The starting design is a helical minibinder of 80 residues, set against a bacterial HPt domain-containing protein. All structures and binding effects described here come from computation, not from measurement.

Target sequence: MLKGPPSESGRFRKRKPASDTGNKIRPINFERAITVFDGDETFLRKLLKDFLKNAEGQIQNIRQGISDKNPEIVWREAHSVKGSAMNLTANNLSDLAFELEKIGKSGILEGSAEVLEKLETAFYCLKTYVKDKFEEPKKRGADHENPDCR

Starting binder sequence: SRRRRRKLRLYMRLIGAPGPHAEEIKQKFDDLVDKYDEEDEEITWEDVEKFLEKFKDKLEEDDYEDLRENIKDFFEEYVQ

Predicted complex (target, then binder):
């Protein structure tokens, strides 16, 4: 019937070593982002805080655009989220926003709700990660670090 | 320095202005920074303020003031 996946003989198979997977799973490449901002964590914190507020609204606009069957709103907002996330090295968020941008530009919103769900999850993971990394004032009582955040 | 101009560019790309002109404003600011990079000159707050005034008509008044204040705070703390 169906064979198991073909084995990659001799080649180092990407067996989720913590180092490789950890870099891809993290919502943002913090070391790269800090380098872009000359090691100024205070400024990076301000940028991330302001970005999160802005992106949350944009993601809600995408949700509304899908509900209203308005592809232009979907791709315009997704394009903006993609660009902002890319500049912050939030690559997973950026990739998902790019998928929504492509769907919106096609004019056919089939599949957009599933991608939006993934985008919203990635956004929550980024938001949680930023709170934990920068110790926001109400961080105590966080019940989980974000193991379902990829 | 070029690093300071890059940080200003990134701040505008990330924060920018709200509304339907957001991408235009980001792109025009990018062009401004490119011009200063090409000449290796520093951007002053007056340069940034004059840029923002060109787009004042394209923003609601409170959005303009919020954008201006946010960029000014960044500029005073990090660019100059």
């Amino acid at each position: 019937m169906l064979k198991g996946p073909p084995s990659e003989s001799g080649r180092f198979r990407k067996r989720k070593p913590a180092s490789d997977t950890g870099n891809k799973i993290r919502p943002i490449n913090f070391e790269r982002a800090i380098t872009v901002f000359d090691g100024d964590e205070t400024f990076l914190r301000k940028l991330l805080k302001d970005f999160l507020k802005n992106a949350e609204g944009q993601i809600q606009n995408i949700r509304q655009g899908i509900s209203d069957k308005n592809p232009e709103i979907v791709w315009r907002e997704a394009h903006s989220v993609k660009g902002s996330a890319m500049n912050l090295t939030a690559n997973n968020l950026s990739d998902l926003a790019f998928e929504l941008e492509k769907i919106g530009k096609s004019g056919i919103l089939e599949g957009s709700a599933e991608v939006l769900e993934k985008l919203e999850t990635a956004f929550y993971c980024l938001k949680t990660y930023v709170k934990d990394k920068f110790e926001e004032p109400k961080k105590r009582g966080a019940d989980h670090e974000n193991p379902d955040c990829r | 320095s070029r690093r300071r101009r890059r940080k200003l560019r990134l701040y505008m790309r990330l924060i920018g202005a709200p509304g339907p002109h957001a991408e235009e404003i980001k792109q025009k600011f990018d062009d401004l920074v490119d011009k200063y990079d090409e000449e290796d000159e520093e951007i002053t707050w007056e340069d940034v303020e004059k840029f923002l005034e060109k787009f004042k008509d394209k923003l609601e008044e409170d959005d303009y003031e919020d954008l201006r204040e946010n960029i000014k705070d960044f500029f005073e703390e990090y660019v100059q």

The binder's first helix lies along a largely helical face of the target. Binder Leu10 rests on target Phe37, Tyr11 on target Leu47, and Leu14 on target Leu47, Ser84 and Leu88, while Arg3 forms a salt bridge with target Asp38. Further along the binder, Ile15 in a loop meets target Asp50, Glu23 in the second helix meets target His79, and Phe74 in the fourth meets target Phe43. Every change below is made in the binder, and each variant is compared with its parent, the best design up to that point.

Is changing Lys26 to Gln predicted to hurt or help binding?

Result: Neither. Lys26, in the second helix, only grazes target Ser80 and Ser84, and the shorter, uncharged Gln makes no lasting contact. The binder shifts and its Tyr78 settles against target Lys46, with no clear net benefit. The parent stays.

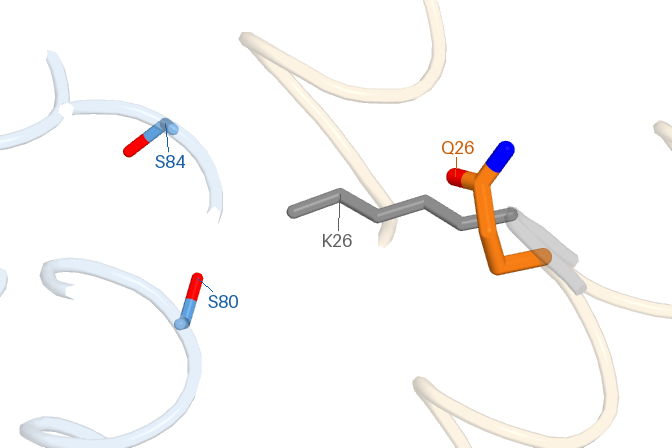
Lys26 to Gln beside target Ser80 and Ser84, with the old side chain in gray, the new one in orange and target residues in blue. In every panel, a dashed line is a polar contact in that particular model; the text goes by what most predictions agree on, which may be fewer bonds.

Is Tyr11 to Phe, together with Glu23 to Gln, neutral for predicted binding?

Result: No, it is detrimental. In the parent, Tyr11 lies against target Leu47 and Glu23 against target His79, but the variant cannot be placed on the target with confidence. It lacks both a hydroxyl and a negative charge, and either loss could be responsible.

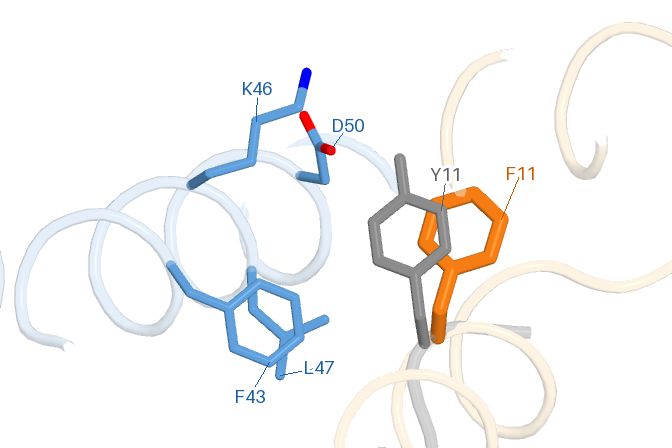
Tyr11 to Phe, with target Phe43, Lys46, Leu47 and Asp50.

Consider Leu14 to Gln. Does it raise, lower or preserve predicted binding?

Result: It preserves it. Gln still lies against target Leu47 and Leu88, and a backbone hydrogen bond to target Ser84 replaces the packing there. Binder Tyr78 again meets target Lys46. These gains may offset the cost of a polar amide among leucines. The parent keeps Leu14.

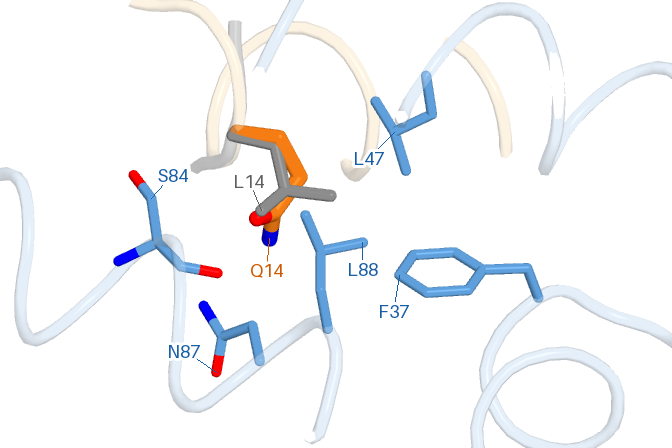
Leu14 to Gln, with target Phe37, Leu47, Ser84, Asn87 and Leu88.

Would you expect Ile15 to Pro, combined with Gln27 to Lys, to help the binder engage the target?

Result: No, it is predicted to hinder engagement. Ile15 rests on target Asp50 in the parent, while Gln27, in the second helix, has no stable contact. No reliable binding position emerges for the variant. Proline restricts the backbone and could distort the loop after the first helix, though its effect cannot be separated from that of Lys27.

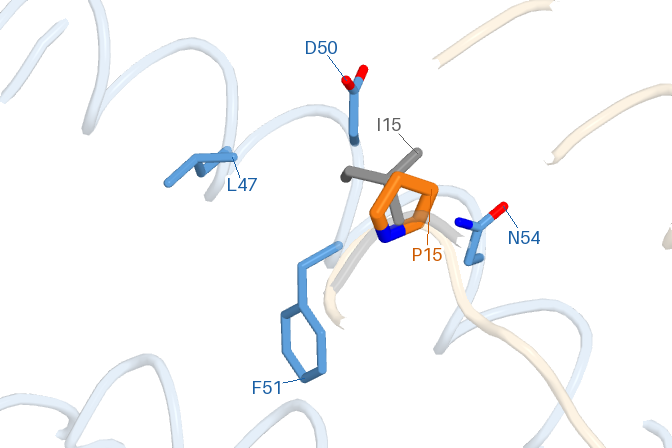
Ile15 to Pro, with target Leu47, Asp50, Phe51 and Asn54.

Where does the Leu14 to Val variant stand relative to the parent in predicted binding?

Result: Far ahead. Val keeps the contacts with target Leu47 and Leu88, adds target Phe51, and makes a backbone hydrogen bond to target Ser84. Binder Tyr78 also meets target Lys46. Gln14 gave that hydrogen bond and the Tyr78 contact without a gain, so the likelier explanation is that a compact, nonpolar side chain seats better in this hydrophobic patch. Val14 is carried forward.

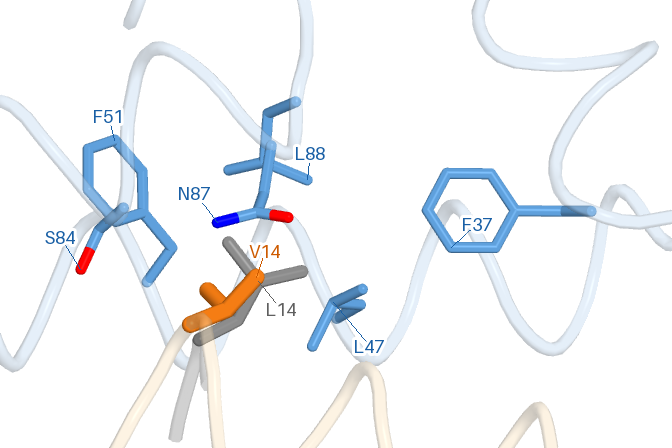
Leu14 to Val, with target Phe37, Leu47, Phe51, Ser84, Asn87 and Leu88.

Does Asp63 to Arg hurt or help binding in the prediction?

Result: It hurts. The change reverses a charge in the fourth helix, where neither residue holds a contact with the target. The contacts do not explain the loss, and Asp63 stays.

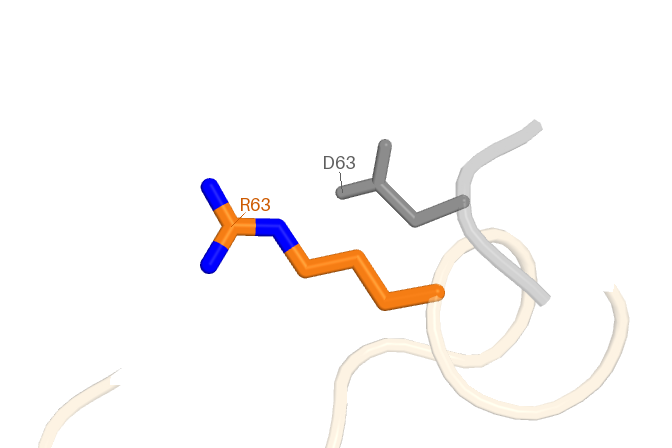
Asp63 to Arg, with no target residue near enough to be drawn.

Is Val14 to Gln, paired with Glu23 to Gln, expected to be neutral for binding?

Result: No, it is strongly detrimental. Gln14 retains target Leu47 and Leu88 and adds a hydrogen bond to the backbone of target Ser84, but loses target Phe51. Glu23 hydrogen-bonds to target His79 in this parent, whereas Gln23 only brushes it. Since Gln14 merely matched Leu earlier, giving up Val probably explains much of the drop, although Gln23 may contribute.

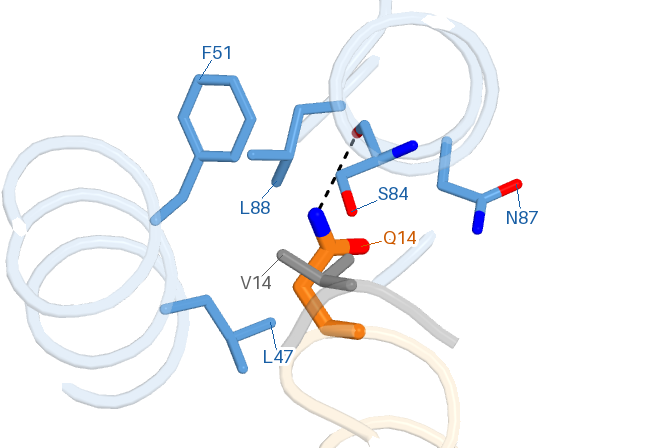
Val14 to Gln, with target Leu47, Phe51, Ser84, Asn87 and Leu88.

Take Lys7 to Trp. Is predicted binding raised, lowered or preserved?

Result: It is preserved. Lys7, in the first helix, forms a salt bridge with target Asp40 and leans on target Phe43. Trp cannot pair charges, but its broad ring lies against both residues, which may compensate. The parent keeps Lys7.

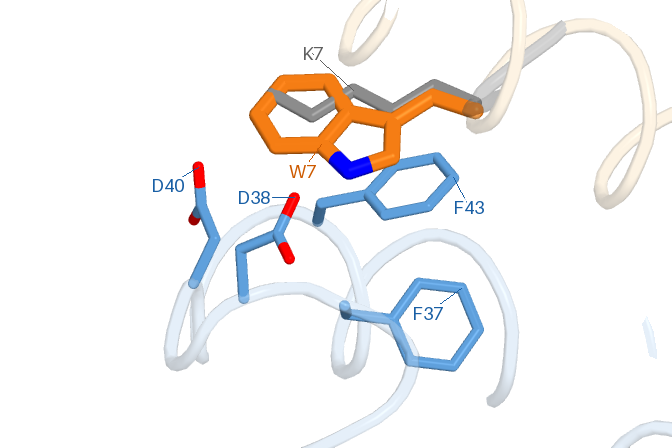
Lys7 to Trp, with target Phe37, Asp38, Asp40 and Phe43.

Should Tyr11 to His help this binder engage the target?

Result: No, it is expected to hinder engagement. In this parent, Tyr11 packs against target Leu47 and Asp50 and hydrogen-bonds to the latter. His keeps only Leu47, suggesting that its smaller ring cannot span the distance from the hydrophobic surface to the acid. Tyr11 stays.

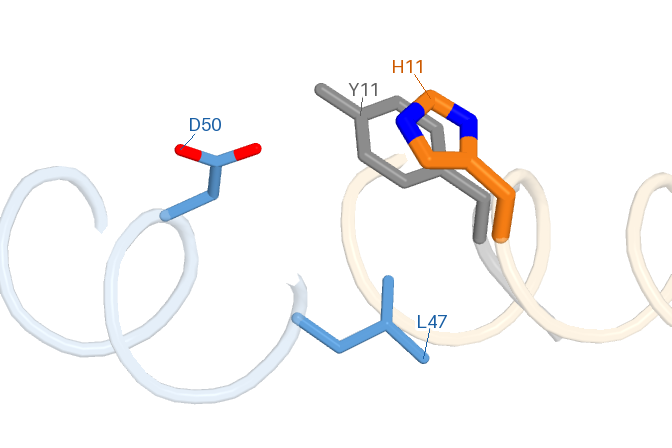
Tyr11 to His, with target Leu47 and Asp50.

How does the Asn70 to Gln variant compare with the parent in modelled binding?

Result: It is ahead. Asn70, in the fourth helix, has no lasting contact, while Gln, one carbon longer, just reaches target Asp50 and Asn54. An amide suits these polar neighbors, though such light contact is only a tentative explanation. Gln70 joins Val14 in the parent.

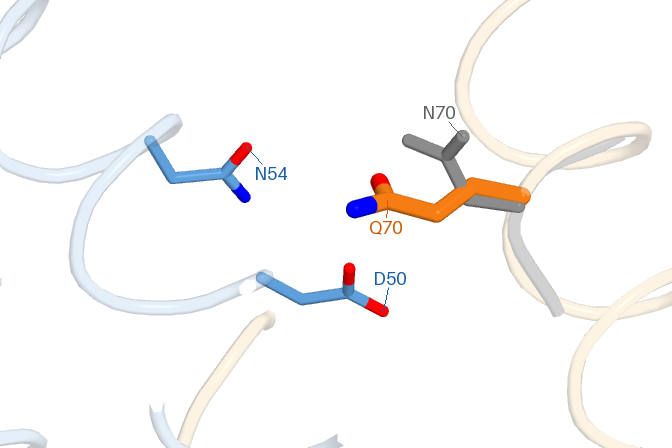
Asn70 to Gln near target Asp50 and Asn54, with the old binder laid onto the new pose.

With Gln70 in place, is Asp63 to Arg predicted to hurt or help binding?

Result: It hurts. Asp63 has no stable contact, and Arg only skims target Gln58 as the binder shifts position. The cause remains unclear, but the same loss in two parents shows that a residue making no interface contact can still matter.

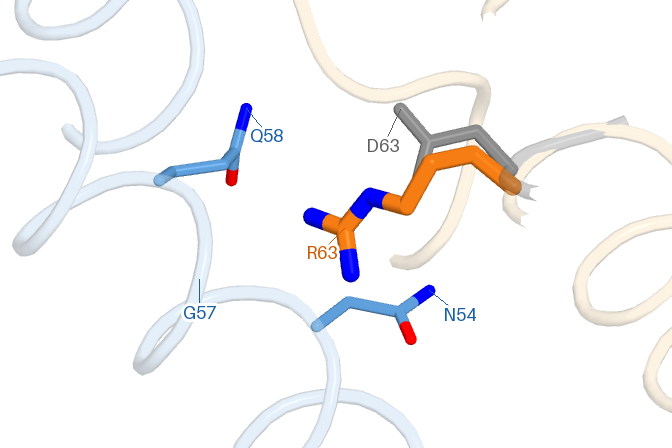
Asp63 to Arg near target Asn54, Gly57 and Gln58, with the old binder laid onto the new pose.

Is the combination of Lys7 to Leu and Gln70 to Thr neutral as far as computed binding goes?

Result: No, it is detrimental. Leu7 keeps target Phe43 but gives up both the packing and the salt bridge with target Asp40. The shorter Thr70 loses the light touch on target Asp50 and Asn54. Either loss could matter, and neither change is kept.

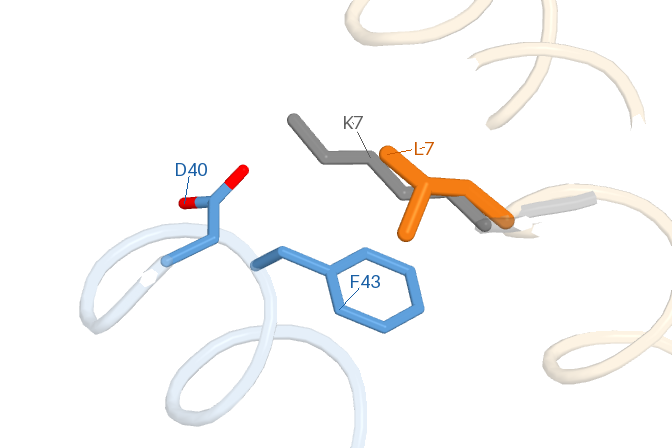
Lys7 to Leu, with target Asp40 and Phe43.

Consider Arg13 to Tyr. Does it raise, lower or preserve the expected binding?

Result: It lowers it. Arg13, in the first helix, lies against target Asn87, whereas Tyr only grazes that residue and target Ser84. A flexible side chain may follow this polar edge more closely than a rigid ring does. Arg13 stays.

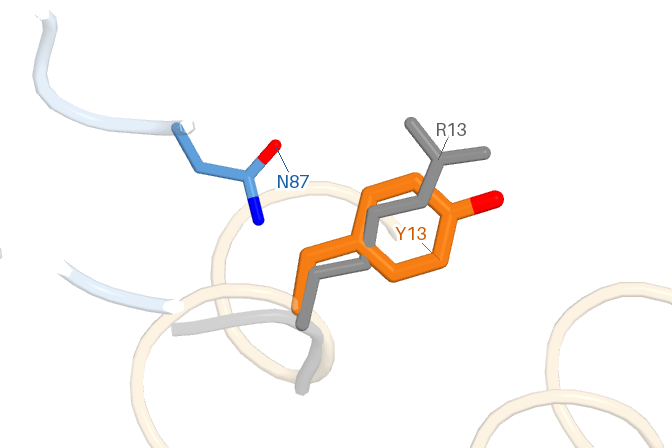
Arg13 to Tyr, with target Asn87.

Would you expect Met12 to Leu to help the binder engage the target?

Result: No, predicted engagement seems unaffected. Although position 12 is in the first helix, neither residue makes a lasting target contact, and one nonpolar side chain replaces another of similar size. The parent keeps Met12.

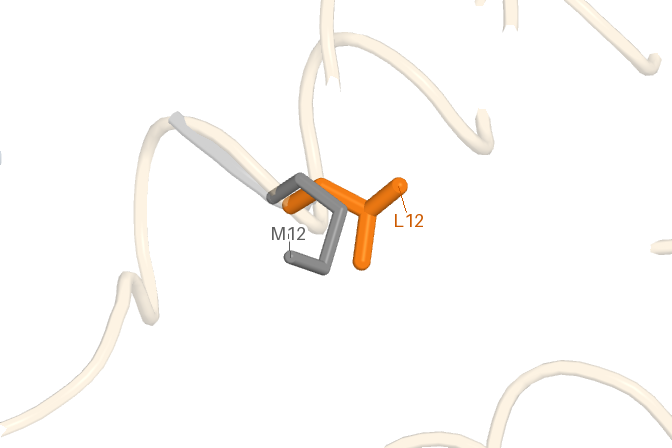
Met12 to Leu, with no target residue near enough to be drawn.

Where does a variant with Leu10 to Arg and Glu42 to Asp stand against the parent in predicted binding?

Result: Ahead. Like Leu10 in the parent, Arg10 lies against target Phe37 and Phe43, and it adds a salt bridge with target Asp38 and a hydrogen bond to the backbone of target Val36. Binder Arg6 loses its own bond to that backbone. The binder shifts, and the backbone of its loop residues Gly16, Ala17 and Gly19 forms hydrogen bonds with target Asn54, Gln58 and Glu77, respectively.

Position 42, in another loop, has no stable contact before or after. Arginine's nonpolar stem and charged tip suit an aromatic patch bordered by an acid, but the two changes are not tested separately, so the credit cannot be assigned. Both are carried forward.

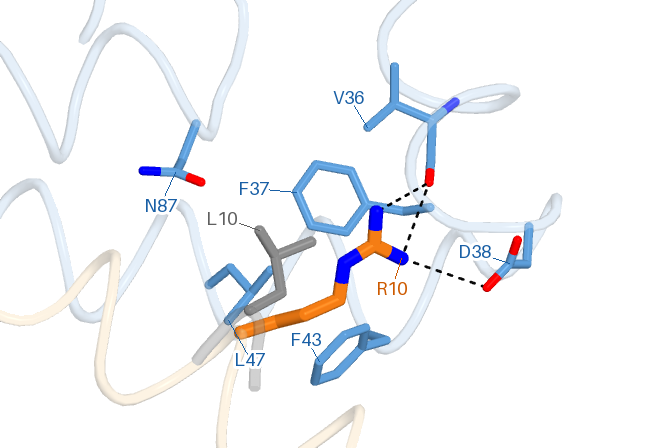
Leu10 to Arg, with target Val36, Phe37, Asp38, Phe43, Leu47 and Asn87.

In this new parent, does Lys7 to Trp hurt or help predicted binding?

Result: It hurts. The salt bridge with target Asp40 disappears, and this time Trp rests on target Phe43 alone. Binder Gly16 and Ala17 lose their hydrogen bonds to target Asn54 and Gln58, and Pro20 leaves target Ile73. The same change was neutral when Trp also lay against Asp40, which suggests that its effect depends on how the binder sits.

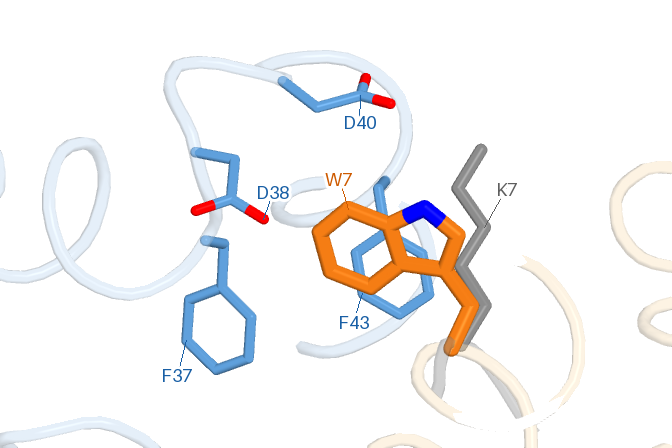
Lys7 to Trp, with target Phe37, Asp38, Asp40 and Phe43.

Is Lys7 to His a neutral change for modelled binding?

Result: No, it is detrimental. His, shorter and mostly uncharged, keeps target Phe43 but loses the salt bridge with target Asp40. The binder loop also loses its hydrogen bonds to target Asn54, Gln58 and Glu77. Contact with Asp40 may help hold the whole binder in position, and Lys7 stays.

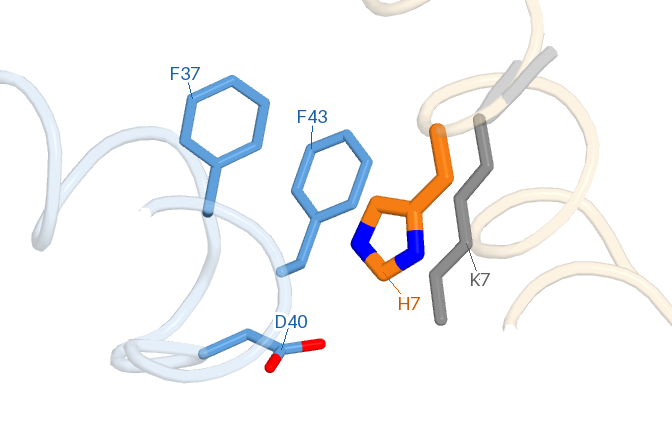
Lys7 to His, with target Phe37, Asp40 and Phe43.

Consider Arg3 to Gln. Does predicted binding rise, fall or hold?

Result: It holds. Arg3 pairs with target Asp38 in the starting design but has no lasting contact in this parent, and neither does Gln. Arg6 and Arg10 now pair with that acid, which probably makes the charge at position 3 dispensable. The parent is unchanged.

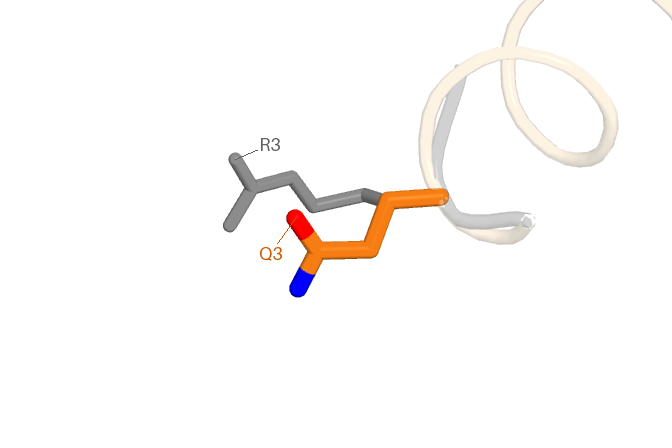
Arg3 to Gln, with no target residue near enough to be drawn.

The best design overall carries Leu10 to Arg, Leu14 to Val, Glu42 to Asp and Asn70 to Gln. Its predicted binding is far better than that of the starting design, and its interface is modelled with confidence.

Final binder sequence: SRRRRRKLRRYMRVIGAPGPHAEEIKQKFDDLVDKYDEEDEDITWEDVEKFLEKFKDKLEEDDYEDLREQIKDFFEEYVQ

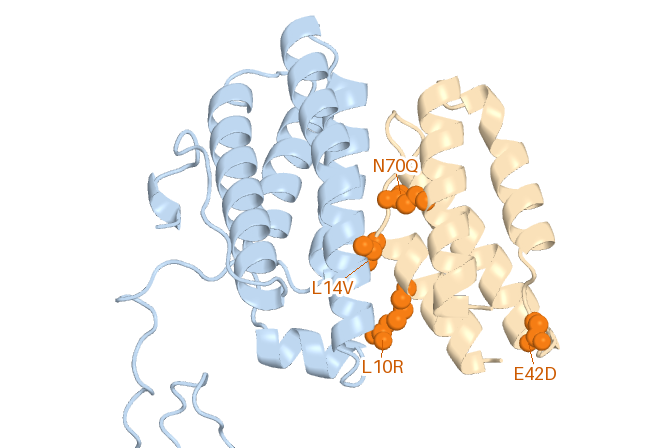
The whole final complex, with the target in pale blue, the binder in pale orange and the side chains that differ from the start as orange spheres.

Against this target, the predictions favor a hydrophobic center with long polar side chains around it. Binder position 14 does best with compact, nonpolar Val against target Leu47, Phe51 and Leu88. Position 11 suits Tyr, which spans target Leu47 and Asp50, while binder Phe74 and Tyr78 cover target Phe43 and Lys46. The target's acidic loop is met by positive charges, with Lys7 on target Asp40, and Arg6 and Arg10 on target Asp38, although Arg10 is tested only alongside Asp42.

At the polar rim, the predictions favor Arg13 over Tyr, and Gln70, which in the final model packs against target Asp50 and hydrogen-bonds to target Asn54. That model also sets binder Glu23 against target His79, Lys26 against target Ser80 and Ser84, and the loop from Ile15 to Pro20 along target Asp50, Asn54, Gln58, Ile73 and Glu77.

The predictions argue against Leu or Gln in place of Val14, His at position 11, Arg at position 63, and replacements for Lys7 that lose touch with target Asp40. Phe11, Pro15, Gln23 and Thr70 call for caution, since each appears only in a pair of changes predicted to weaken binding.